# Mutating a minibinder against a staphylococcal MarR regulator

The binder covers a mostly helical surface on a MarR family transcriptional regulator from Staphylococcus. A helix near the target's C-terminus presents hydrophobic and amide side chains, with charged residues at both ends, and an acidic patch lies alongside. The binder, 66 residues long, meets this surface with two helices and nearby loops.

Target sequence: MNEKEFEYRDIKFIGKLSSKIYRRGNIYITEKLKPYGINYIQMMCLVALYIEDGIRQEEIVEDIGIDKASVTRAIKSLEDNAYLTRTRNESDKRAFNLYLTDKAMEFKEISWKFLSEWELMISEGIDDKDKAIAFNVLNQMSINADKYYKDEN

Starting binder: RRLRKLTDADARRFRRRLRASFRAIARAAESGSMTPEEAEALFERTYNNMKRSVRERFGPDRRWLR

Every structure here is a computed model, and every gain, loss or tie is an estimate rather than a measurement. Each mutant is built on the current lead, the best design so far, and compared with it. Mutations always refer to the binder.

## Helix 1 and the loops

Ser33Ala ranks about level with the starting design. Either side chain at this loop position rests against target Asp128 and Lys129, so the hydroxyl seems dispensable. The lead is unchanged.

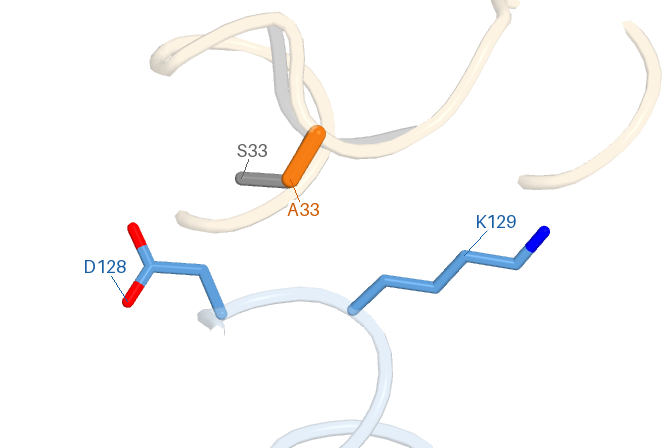
Ser33Ala beside target Asp128 and Lys129, with the old side chain in gray, the new one in orange and target residues in blue. Each close-up shows one of several predicted models, with close polar atoms joined by dashes; the description keeps to bonds found in a majority of the models.

For Arg1Met+Ala24Val, the predicted effect is neutral, and neither mutation is kept. The terminal arginine has no stable contact, and methionine only grazes target Lys147. In helix 1, valine lies against target Ala132 and Phe135 just as alanine does, finding no new partner.

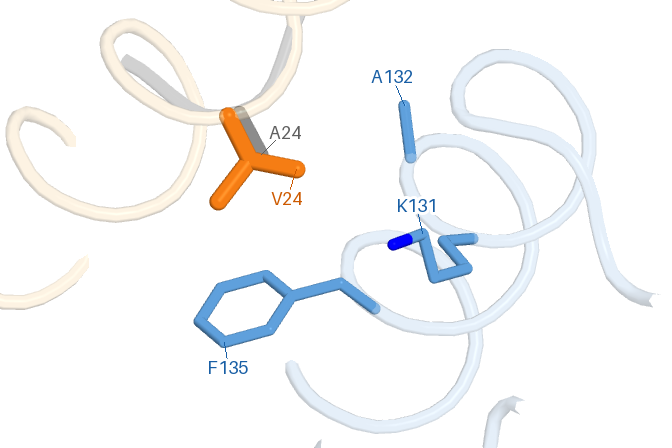
Ala24Val with target Lys131, Ala132 and Phe135.

Ser21Gly ranks better and becomes the current lead. Serine in helix 1 hydrogen bonds to target Asn136 and Asn139, whereas glycine has only a backbone hydrogen bond to Asn136. Elsewhere, binder Arg17 gains a hydrogen bond to target Ser142, and binder Ile25 loses its packing against Asn136. Glycine usually costs helix stability, but removing the side chain may let the helices settle together more comfortably here.

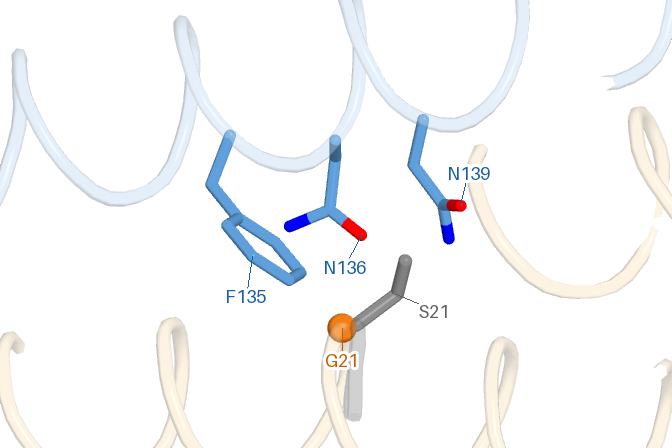
Ser21Gly with target Phe135, Asn136 and Asn139.

## Helix 2 and its contacts

With Arg27Val+Arg57Met, the modelled interface improves, and both mutations carry forward. Position 27 in helix 1 only brushes target Asp128, before and after. In helix 2, Arg57 by now makes only slight contact with target Asp146, while methionine packs against both Asp146 and Lys147. Binder Arg4 also gains hydrogen bonds to the backbone of those two residues. A flexible, uncharged chain plausibly suits the carbon portion of a lysine better than another positive charge does, though the pairing leaves the credit unassigned.

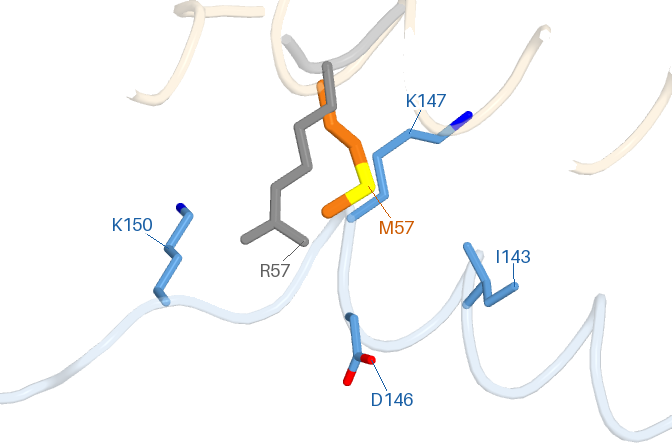
Arg57Met with target Ile143, Asp146, Lys147 and Lys150.

Leu42Phe scores about the same as the current lead and is set aside. Leucine in helix 2 rests on target Ile133, and the larger ring also reaches Ala132 and Asn136. Touching more surface does not automatically improve a design.

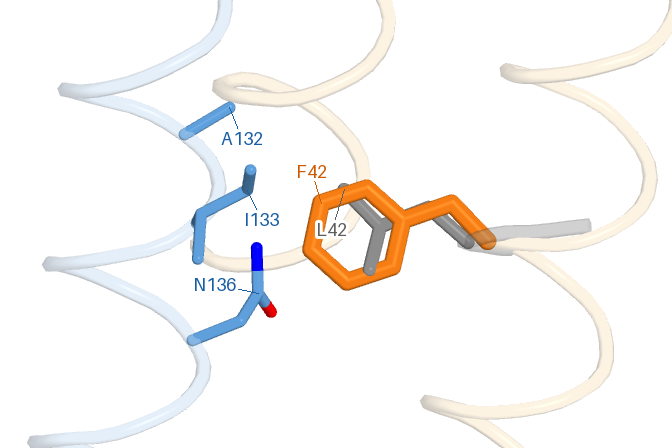
Leu42Phe with target Ala132, Ile133 and Asn136.

## The middle of the target helix

Arg17Asn is expected to be a weaker binder and is dropped. From helix 1, arginine forms a salt bridge with target Asp146, hydrogen bonds to Ser142 and packs against Ile143. Asparagine retains only the backbone hydrogen bond to target Asn139, probably because it is too short to reach the others.

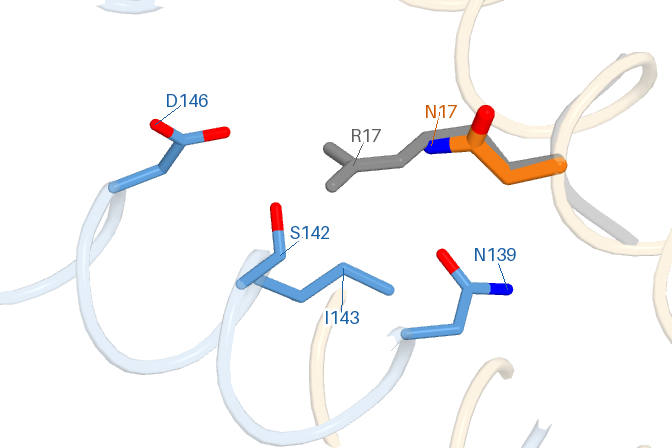
Arg17Asn with target Asn139, Ser142, Ile143 and Asp146.

Arg17Lys+Thr46Val scores above the current lead and replaces it. Lysine also gives up the bonds to target Asp146 and Ser142, but keeps the packing on Ile143 along with the backbone bond to Asn139. In helix 2, exchanging threonine's hydroxyl for a methyl turns a glancing contact with target Asn136 into packing, while binder Arg16 loses its packing on target Ile51. Neither mutation is tested alone, but the comparison with asparagine suggests that a long chain covering Ile143 may matter more than the salt bridge.

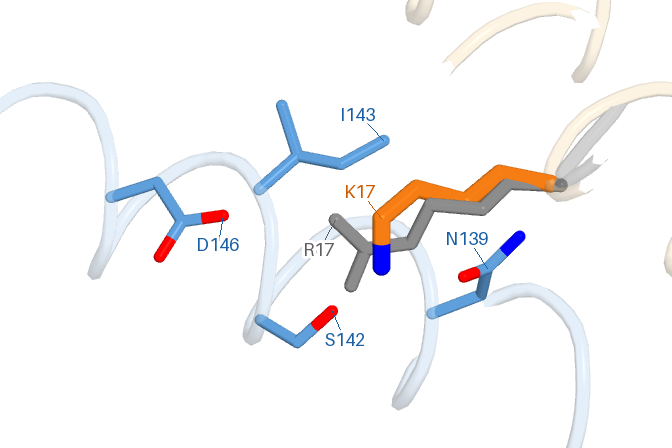
Arg17Lys with target Asn139, Ser142, Ile143 and Asp146.

Gly21Glu+Ile25Lys ranks far worse and is discarded. In the lead, Gly21 bonds to target Asn136 through its backbone, and Ile25 lightly touches Ala132 and Asn136. The mutant cannot be placed reliably on the target, so its contacts are unknown. Glutamate may crowd the close approach that glycine allows, although the lysine could also be responsible.

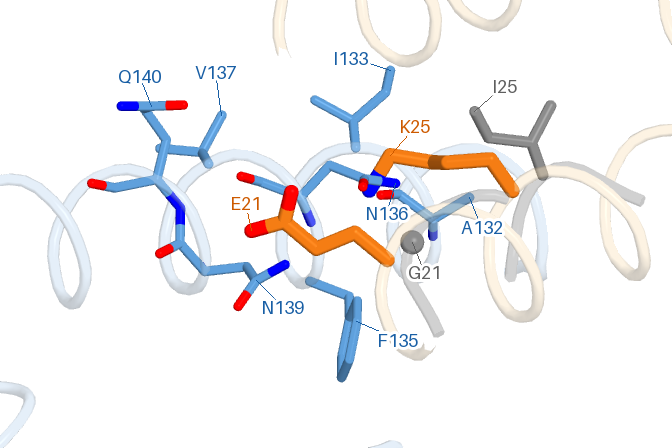
Gly21Glu+Ile25Lys overlaid on the earlier design's pose, with target residues including Ala132, Phe135, Asn136 and Asn139.

## The charged ends of the site

Ser33Ala+Asn49Asp makes no appreciable predicted difference, so the lead stays. Ser33, which now hydrogen bonds to the backbone of target Lys129, gives way to an alanine resting on Asp128 and Lys129. Position 49 in helix 2 hardly reaches target Gln140 as either amide or acid, which may be why the new charge is tolerated.

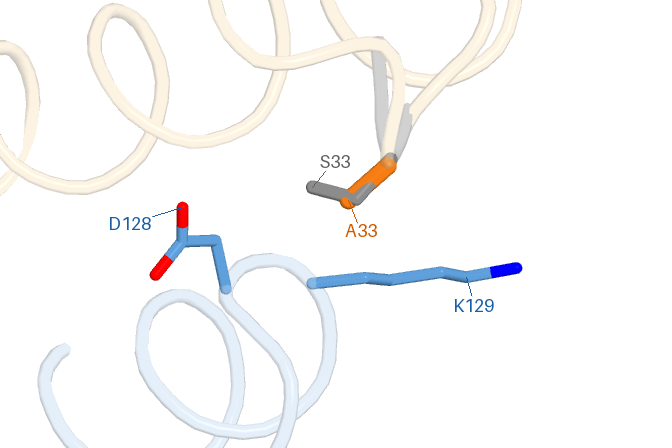
Ser33Ala with target Asp128 and Lys129.

Ala29Leu ties with the current lead and is not adopted. Neither side chain at this helix 1 position makes lasting contact with the target. Binder Arg4 loses its hydrogen bond to the backbone of target Tyr149, at no evident cost.

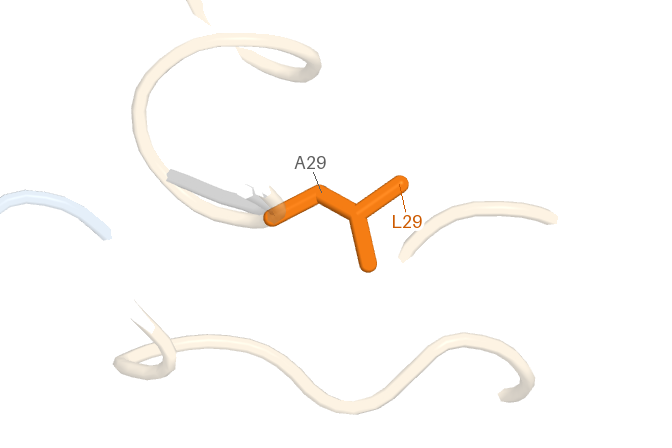
Ala29Leu, with no target residue near enough to be drawn.

The predicted effect of Ser33Glu+Ser53Asn is negative, and the lead stands. Glutamate trades serine's bond to the target Lys129 backbone for one to the Asp128 backbone, and packs against Asp127 and Asp128, bringing like charges together. In helix 2, Asn53 keeps serine's hydrogen bond to target Gln140, adds one to Lys147, and packs against Ile143 and Lys147. Binder Arg4, however, loses its bonds to the backbone of target Asp146, Lys147 and Tyr149. Charge repulsion, the loss of these bonds, or both could outweigh the new contacts.

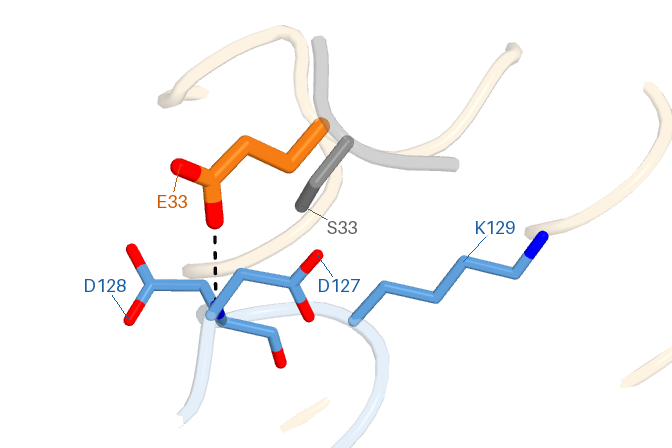
Ser33Glu with target Asp127, Asp128 and Lys129.

With Met57Asn, the modelled interface deteriorates, so methionine stays. The short, polar side chain only skims target Lys147, where methionine covers both Asp146 and Lys147. Binder Arg4 again loses its bonds to the target backbone, suggesting that position 57 helps organize this end of the interface.

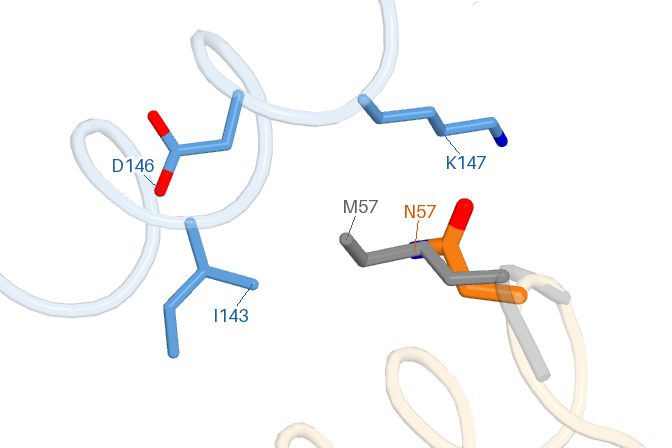
Met57Asn with target Ile143, Asp146 and Lys147.

Ala24Val+Arg62Ala ranks alongside the current lead and is not carried forward. Valine once more shares alanine's partners, target Ala132 and Phe135, and loop position 62 has no persistent target contact in either form. Losing the bond from binder Arg4 to target Tyr149 again appears harmless.

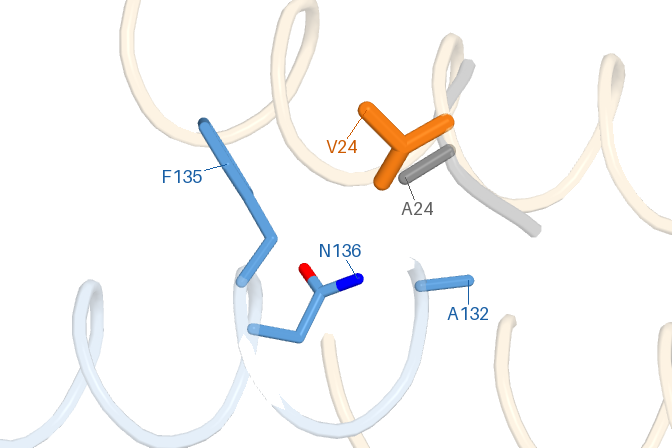
Ala24Val with target Ala132, Phe135 and Asn136.

Met57Phe scores below the current lead and is dropped. The ring keeps the packing on target Lys147 but not on Asp146, and binder Arg4 loses the same backbone bonds as with asparagine. Hydrophobicity alone seems insufficient: methionine's slender, flexible shape probably fits better.

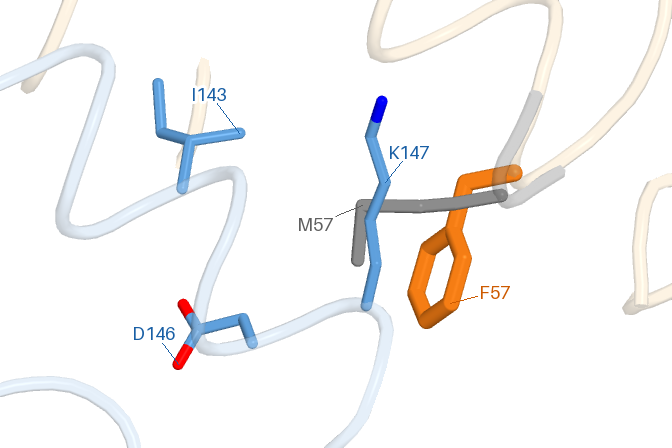
Met57Phe with target Ile143, Asp146 and Lys147.

Val27Leu+Ala28Arg is expected to be a much weaker binder and is not kept. Leucine loses valine's faint contact with target Asp128. Next to it in helix 1, alanine rests on Asp128, while arginine extends to target Lys131 and Ala132 as well. Binder Glu38 gains packing on target Lys129, but binder Ala24 loses its packing on Ala132, as does binder Arg13 on target Glu62. The bulky arginine may push helix 1 out of position.

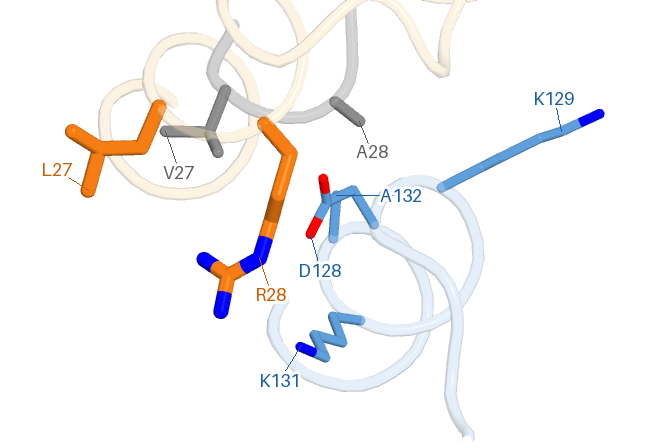
Val27Leu+Ala28Arg with target Asp128, Lys129, Lys131 and Ala132.

Arg16Lys+Ala28Arg ranks far worse, leaving the lead in place. Lys16 in helix 1 preserves arginine's salt bridge with target Glu52. Arg28 again spreads across target Asp128, Lys131 and Ala132, and binder Ala24 again loses Ala132. Binder Met57 also slips off target Asp146, while new contacts from binder Lys17 to target Ser142 and binder Glu38 to target Lys129 do not compensate. Two large losses sharing Ala28Arg make it the likely cause, perhaps through bulk and a positive charge near Lys131, although it is never tested alone.

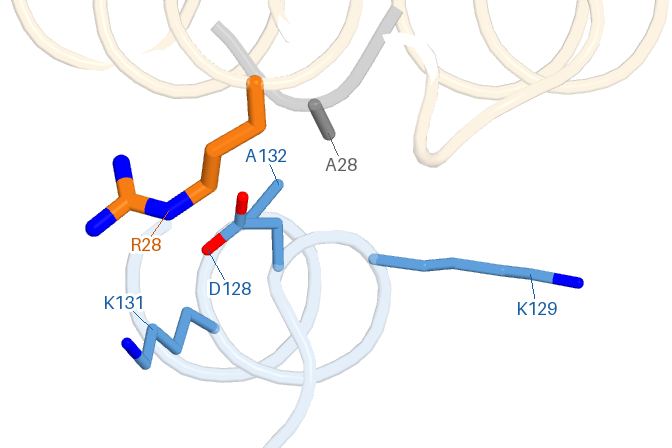
Ala28Arg with target Asp128, Lys129, Lys131 and Ala132.

## The assembled interface

The best design overall is Arg17Lys+Ser21Gly+Arg27Val+Thr46Val+Arg57Met. It ranks far better than the starting binder, and its interface is predicted with confidence.

Final binder: RRLRKLTDADARRFRRKLRAGFRAIAVAAESGSMTPEEAEALFERVYNNMKRSVREMFGPDRRWLR

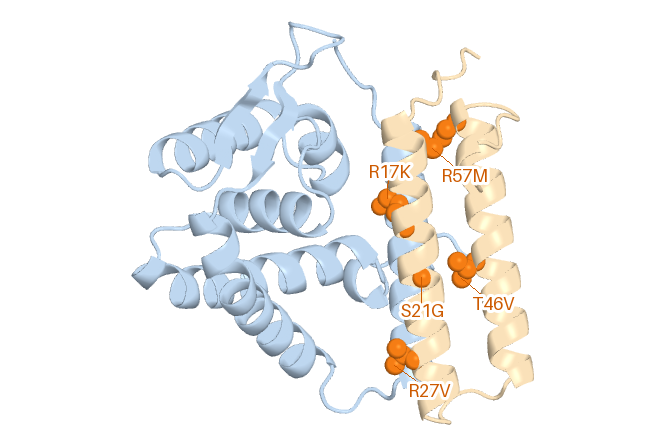
The whole final complex, with the target in pale blue, the binder in pale orange and side chains that differ from the start as orange spheres.

The predictions favor small binder residues where helix 1 runs close to the target: glycine at 21 against Asn136, alanine at 28 against Asp128, and alanine or valine at 24 against Ala132 and Phe135. They favor a long chain such as lysine at 17 over target Ile143, and methionine at 57 across target Asp146 and Lys147, where binder Arg4 bonds to the backbone. Binder Phe14, Leu42, Val46 and Met50 supply further hydrophobic packing.

Around this core, the favored design keeps salt bridges from binder Arg12, Arg13 and Arg16 to the target's acidic patch of Glu52, Glu59 and Glu62, from binder Glu38 to target Lys129, and from binder Glu56 to target Lys147. These are retained features whose individual value remains untested.

The predictions disfavor asparagine at binder position 17 and asparagine or phenylalanine at 57. On the evidence of paired mutations, they also argue against arginine at 28, long charged residues at 21 and 25, and an acid at 33 beside the target's aspartates.